# Editing a minibinder against TnpV

An aspartate on a helix of the clostridial TnpV protein stood out at this site, paired with two arginines of the starting 79-residue minibinder. Hydrophobic patches and further charged residues lay to either side. All structures and binding effects described here came from computation, not experiment.

Target sequence: MKDEFISKVGIYGQMHYRYLRENKPSVLGVMRMKGTLRQYLEEVNADAEEMLARLESEMAKSEGVTEALKRQDQMAWVQRKNNIRSRAMEIVQAEVIYV

Starting binder: PSPEEAAAIRGRNETALAENDIARGKQIRKLHREYDRQVKRDGPSEAGKREHERRMAKTKRAFARERQRLIRGAERLLA

Structure prediction before any mutation:
């Protein structure tokens, strides 16, 4: 059965799959025919996770979102971490997932 | 070309465009992995960031040129 593995490739791999299905069906067709689709989506998911982690770390350091802030004002720390993740996700979507 | 010949040309071109798109994605992700390793090894720097952006732009331009070459080639065969 085609593509039953999609639930198992990770959330960013699933997002890329939907993007390909809606925007680049020929790409899906080629990868299905070659038997490489699952591995490709797993690689996209792993690369997206790695990029997101790097961006979050760099932005937290650059913007002073530290363990000291967490101890001083945990709610502010959470709000800033959430904002960072949202902005980092936009970059990951533009560079890895929706391409 | 005959209808059969035109269909074959379009099919081959569609496959070639898809393969170009796949290769582009793989290369873009490779550049990001290389930049990540460099940042982990040497820390962030403006020079490293500019070089990464230069490589990204160069890669995107190269794949865009190849994509256009494939499109124009098929158009000539179908004309």
């Amino acid at each position: 059965m085609k593509d039953e593995f999609i639930s198992k490739v990770g959330i960013y791999g699933q997002m890329h799959y939907r993007y390909l299905r809606e925007n680049k069906p020929s790409v899906l067709g080629v990868m299905r025919m070659k038997g490489t689709l699952r591995q490709y989506l797993e690689e996209v998911n792993a690369d997206a996770e790695e990029m997101l982690a790097r961006l979050e770390s760099e932005m937290a350091k650059s913007e002073g979102v530290t363990e000291a802030l967490k101890r001083q004002d945990q709610m502010a720390w959470v709000q800033r971490k959430n904002n960072i993740r949202s902005r980092a996700m936009e970059i990951v979507q533009a560079e890895v997932i929706y391409v | 070309p005959s209808p059969e010949e035109a269909a074959a040309i379009r099919g081959r071109n569609e496959t070639a465009l898809a393969e170009n798109d796949i290769a582009r994605g793989k290369q873009i992700r490779k550049l990001h992995r290389e930049y990540d390793r460099q940042v982990k090894r040497d820390g962030p720097s403006e020079a490293g960031k500019r070089e990464h952006e230069r490589r990204m732009a160069k890669t995107k331009r190269a794949f865009a040129r190849e994509r256009q070459r494939l499109i124009r080639g098929a158009e000539r065969l179908l004309a």

Each trial edited the incumbent, the best design up to that point, and was compared with it. Edited residues always belong to the binder.

## Trial 1: H32Y

H32, on the binder's first helix, packed against target M51 and E95. Tyrosine there was predicted to be highly damaging. It kept both partners, but binder A18, I22 and R29 lost contacts, so the larger ring may have disturbed the helix's fit.

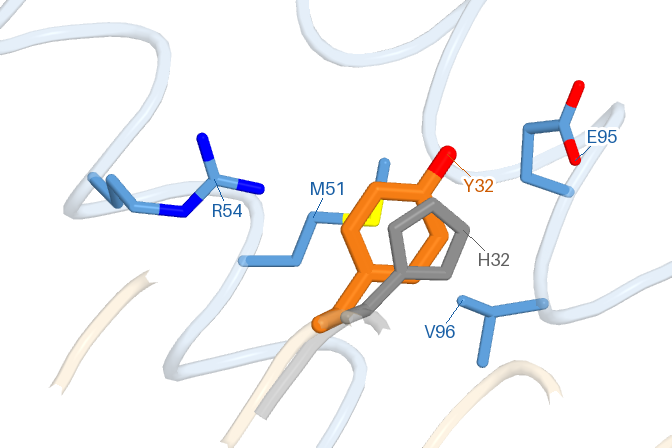
H32Y near target M51 and E95, with the old side chain gray, the new one orange and target residues blue. Each close-up shows one of several predicted models, with close polar atoms joined by dashes; the text counts only contacts that most of the models share.

## Trial 2: D21W

D21 formed a salt bridge with target K24. The swap to tryptophan was predicted to be tolerated, but was not kept. The ring lay against target Y19, L20, K24, V27 and V99, perhaps offsetting the lost bridge and some lost packing elsewhere.

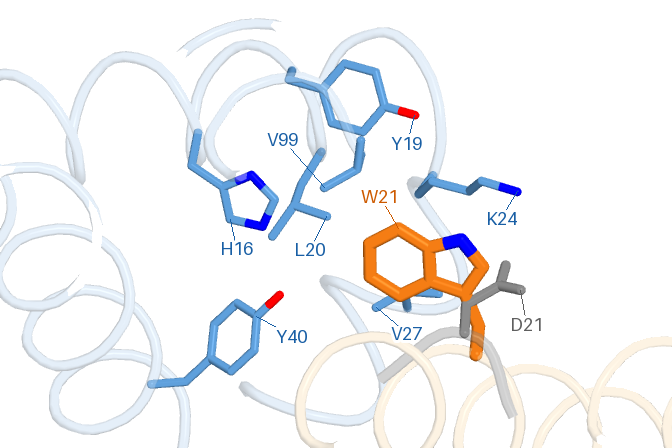
D21W among target Y19, L20, K24, V27 and V99.

## Trial 3: Y35S

Y35 rested against target R54. The prediction for serine was damaging. It made no lasting contact, probably being too short to reach the arginine.

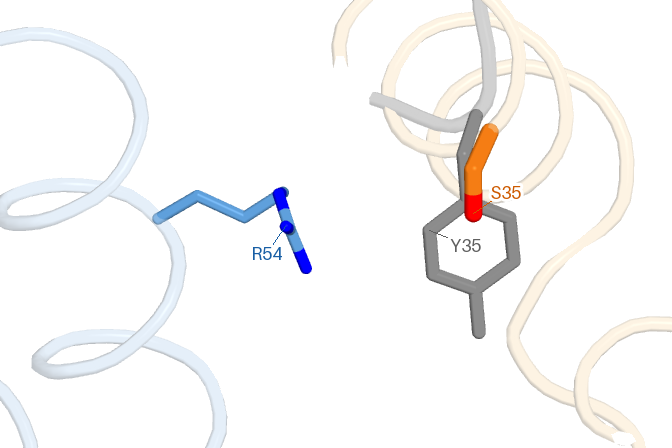
Y35S beside target R54.

## Trial 4: R33H

R33 packed against target D47 and formed a salt bridge with it. Histidine was predicted to be damaging. It hydrogen-bonded to target E50 instead, apparently a poor exchange for a charged pair.

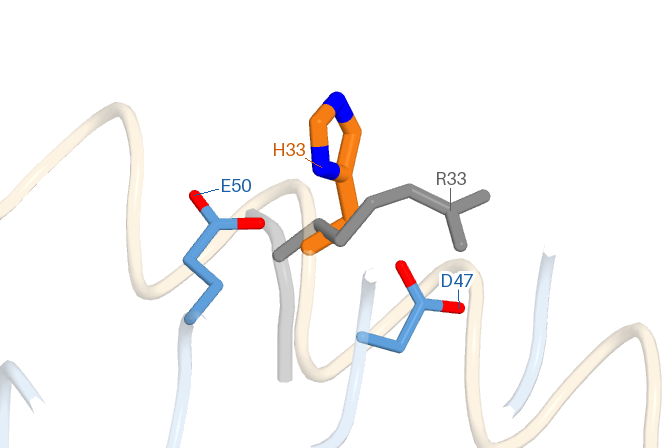
R33H with target D47 and E50.

## Trial 5: G25H and D36Y

G25 had no steady partner, while D36 bridged to target R54 but sat near the like-charged target E50. Predicted to be advantageous, the pair became the incumbent.

H25 nestled among target H16, V44, V96 and V99, hydrogen-bonding to target Y40 and the V96 backbone. Y36 packed against target M51 and R54, while binder Y35 lost its R54 contact. Filling an empty space and removing a repulsion could both have helped, but neither edit was tested alone.

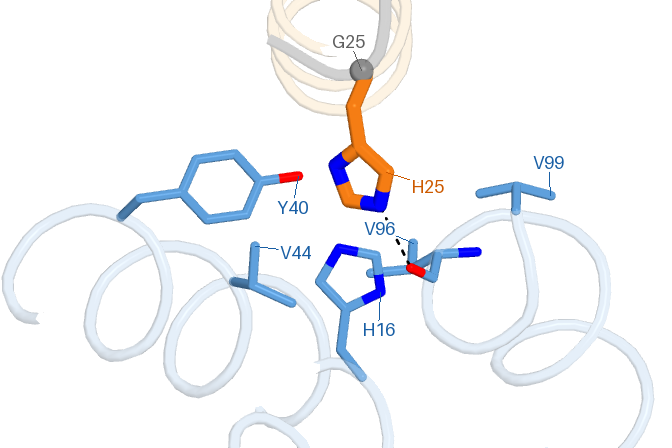
G25H among target H16, Y40, V44, V96 and V99.

## Trial 6: A18R

A18 sat against target S26, V27 and V30. Arginine was predicted to be severely damaging. The binder could no longer be placed with confidence, suggesting that this snug spot had no room for a long, charged side chain.

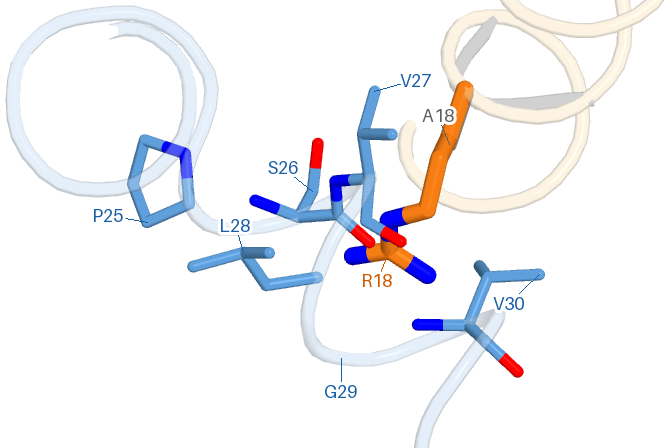
A18R laid onto the earlier design's pose, near target S26, V27 and V30.

## Trial 7: E14D and D21R

E14 leaned on target S26, and D21 paired with target K24. Together, the edits were predicted to be very damaging. D14 only grazed target S26 and V30. R21 hydrogen-bonded to the backbone of target V99 but brought positive charge beside K24, and binder H25 lost its contact with target H16 and its backbone hydrogen bond. Repulsion was a plausible cause, though the shortening at 14 may also have mattered.

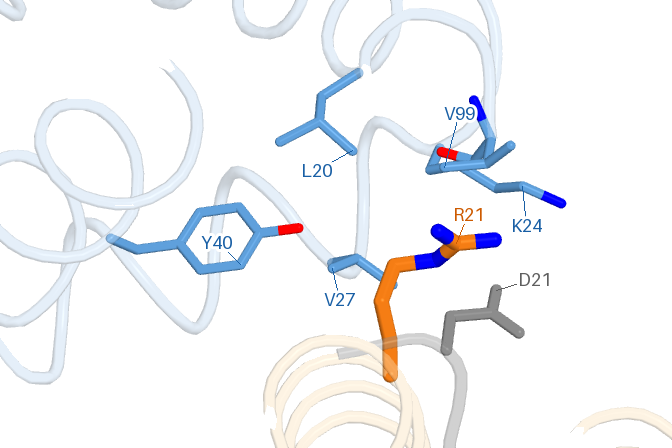
D21R near target K24 and V99.

## Trial 8: V39R

V39 brushed target E58. Arginine was predicted to be tolerated, and the incumbent stood. A salt bridge to E58 formed without clear benefit, perhaps because water competes well for charges at an interface's edge.

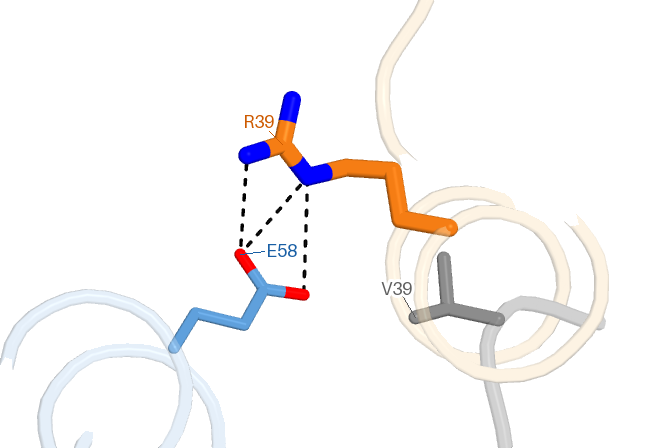
V39R beside target E58.

## Trial 9: E19D and R33H

E19 bridged to target K34, and R33 to target D47. This combination was predicted to be strongly damaging. D19 kept its bridge and H33 again turned to target E50, but the binder shifted and its H25 lost contacts. Losing the D47 pairing probably contributed, as in trial 4, while the share of E19D remained unclear.

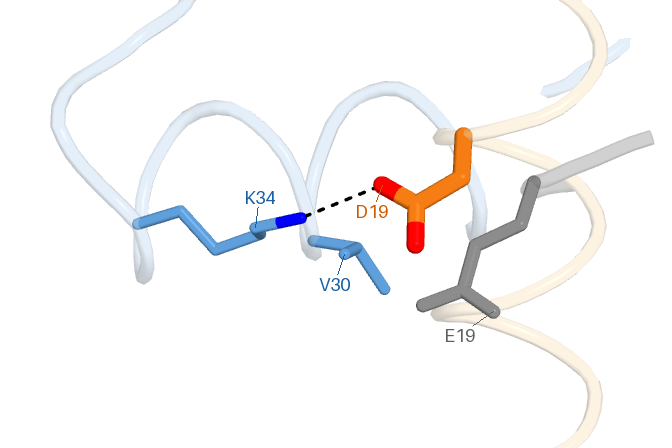
E19D with target V30 and K34.

## Trial 10: M56I

M56, on the second helix, had only glancing contact with target E95. Isoleucine was predicted to be tolerated and was not adopted. It stayed just as marginal, which likely explained the lack of effect.

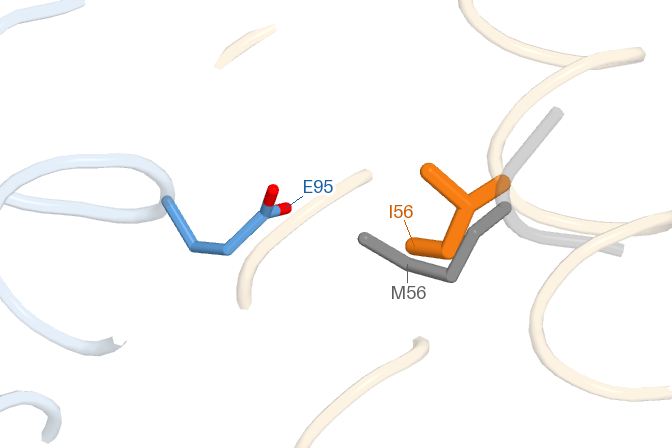
M56I near target E95.

## Trial 11: P44K

P44, in a binder loop, skimmed target E58. The prediction for lysine was neutral, leaving the incumbent in place. Despite its opposite charge, it formed no salt bridge and hardly reached E58.

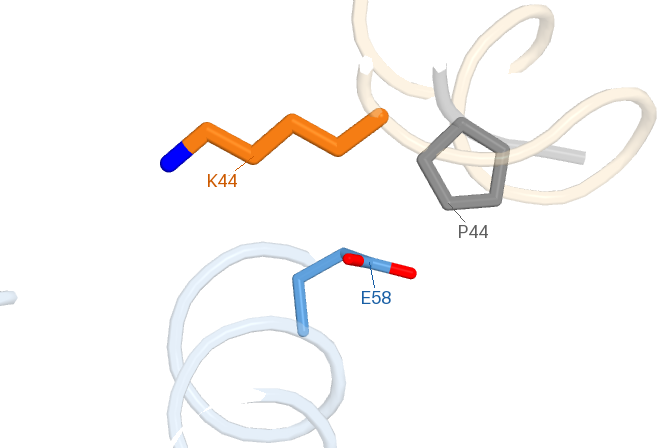
P44K near target E58.

## Trial 12: R33Y and K40Y

R33 held target D47, while K40 lay against target R54 despite their like charges. The two tyrosines were predicted to be highly damaging. Binder Y33 packed against target E50, and binder Y40 scarcely met target R54 and S57. The missing D47 bridge was again a suspect, although the edits could not be separated.

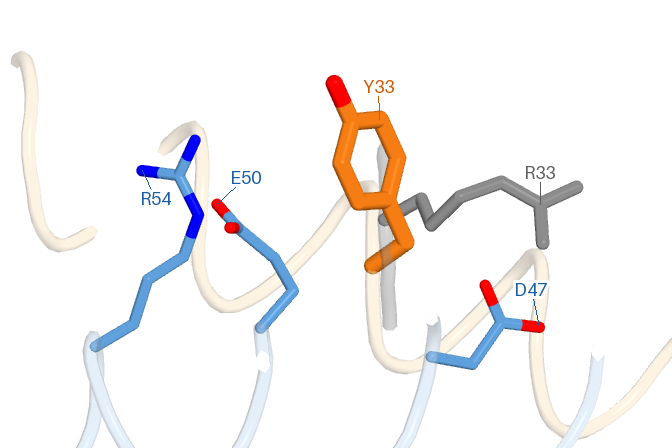
R33Y with target D47, E50 and R54.

## Trial 13: K40L

K40 packed beside the equally positive target R54. Leucine was predicted to be tolerated and was not carried forward. It kept the packing without the charge, suggesting that the repulsion had cost little.

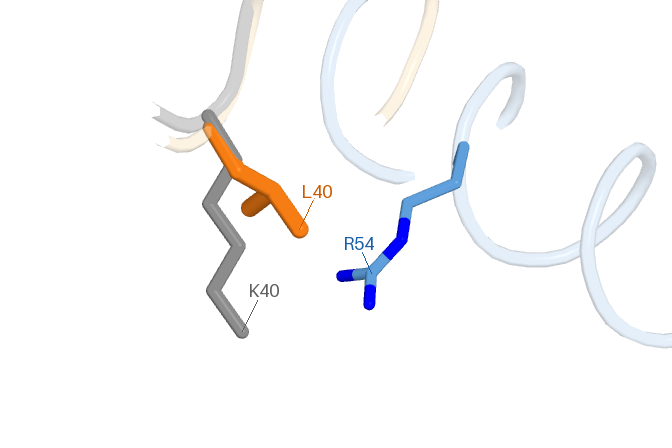
K40L beside target R54.

## Trial 14: E19P and Y36W

E19 paired with target K34, and Y36 covered target M51 and R54. Jointly the edits were predicted to be tolerated, so the incumbent remained. P19 made no steady contact, and W36 lay against target R54, L55 and E58. The K34 bridge seemed dispensable, unless the larger ring made up for it.

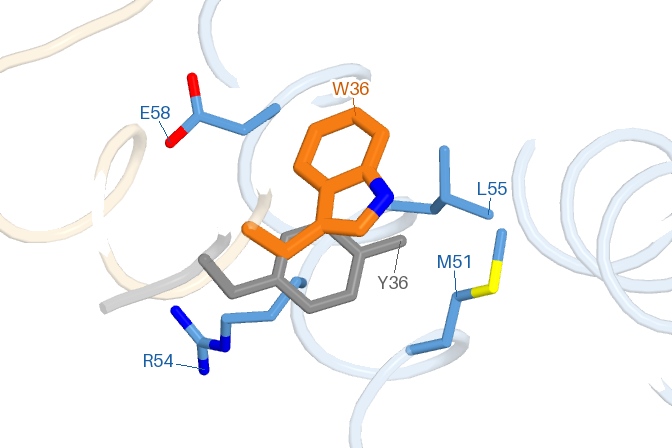
Y36W among target M51, R54, L55 and E58.

## Trial 15: R24Y

R24 made only light contact with target V99. Tyrosine was predicted to be advantageous and entered the incumbent. It touched V99 just as lightly, so the contacts did not explain the gain.

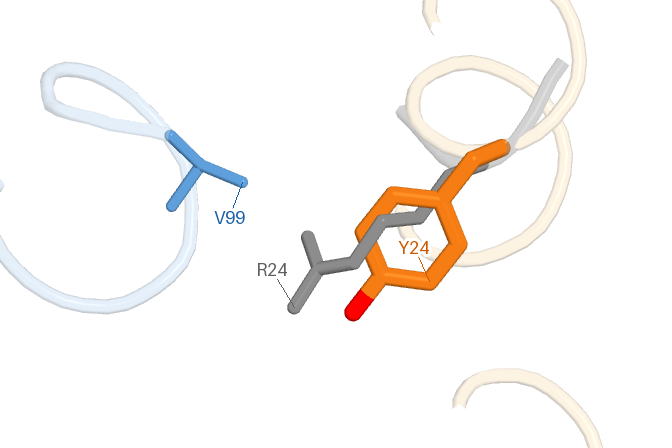
R24Y beside target V99.

## Trial 16: I28V and R29Y

I28 grazed target E95 and V99, while R29 packed against target V44, D47 and V96 and bridged to D47. The prediction for this pair was severely damaging. V28 remained marginal, Y29 kept only packing against D47, and the binder shifted. Losing arginine's combination of charge and long, packable stem was the likelier cause, though neither edit was isolated.

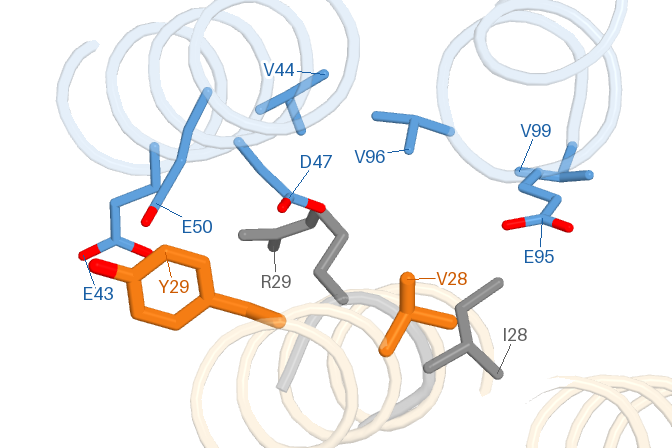
R29Y and I28V near target V44, D47, E95, V96 and V99.

## Trial 17: R33W

R33 was paired with target D47. Tryptophan was predicted to be damaging. It found no stable partner, and binder R37 lost its bridge to target E50. Like histidine and tyrosine, it apparently could not replace the positive charge facing D47.

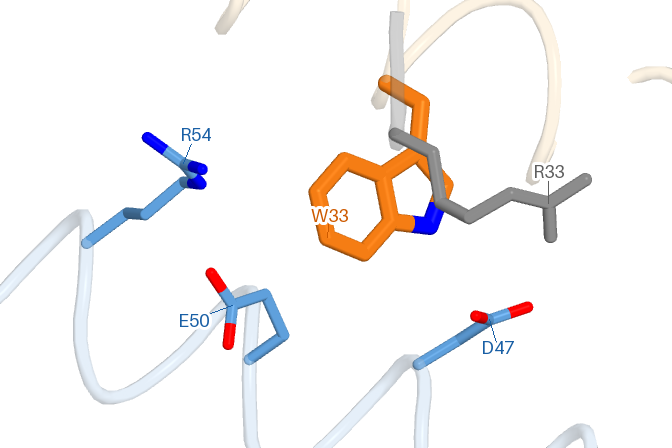
R33W with target D47, E50 and R54.

## The resulting design

The best design carried R24Y, G25H and D36Y. It was predicted to be a large improvement on the start, with a confidently modelled interface.

Final binder: PSPEEAAAIRGRNETALAENDIAYHKQIRKLHREYYRQVKRDGPSEAGKREHERRMAKTKRAFARERQRLIRGAERLLA

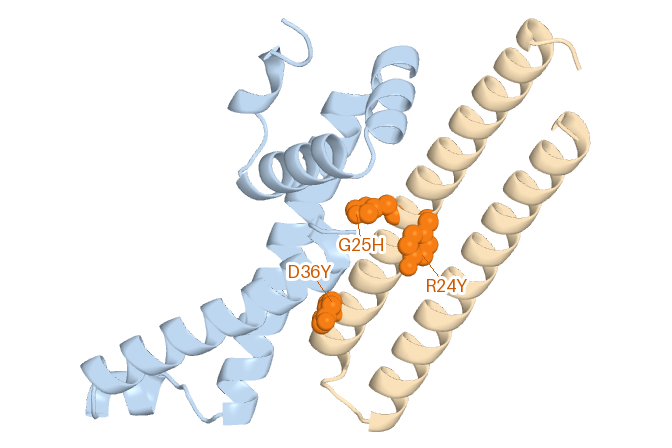
The final complex, with the target pale blue, the binder pale orange and side chains that differ from the start as orange spheres.

## What the target wants

The predictions favored one binder helix carrying the interface. At its centre, they favored arginines at 29 and 33 facing target D47. Every variant replacing either with a ring fared worse, with the clearest evidence at 33.

They also favored a small residue at 18 against target S26, V27 and V30, and histidine over tyrosine at 32. The untested binder I22 supplied hydrophobic packing against target V27, V30 and M31. Histidine at 25, packing and hydrogen-bonding near target Y40 and V96, was favored together with tyrosine at 36 over target M51 and R54. Tyrosine at 24 was preferred for reasons that stayed unclear.

The predictions argued against a long, charged residue at 18, serine at 35 in the starting design and, less certainly, positive charge at 21 beside target K24. The single edits tried at peripheral binder positions 39, 40, 44 and 56 made little predicted difference.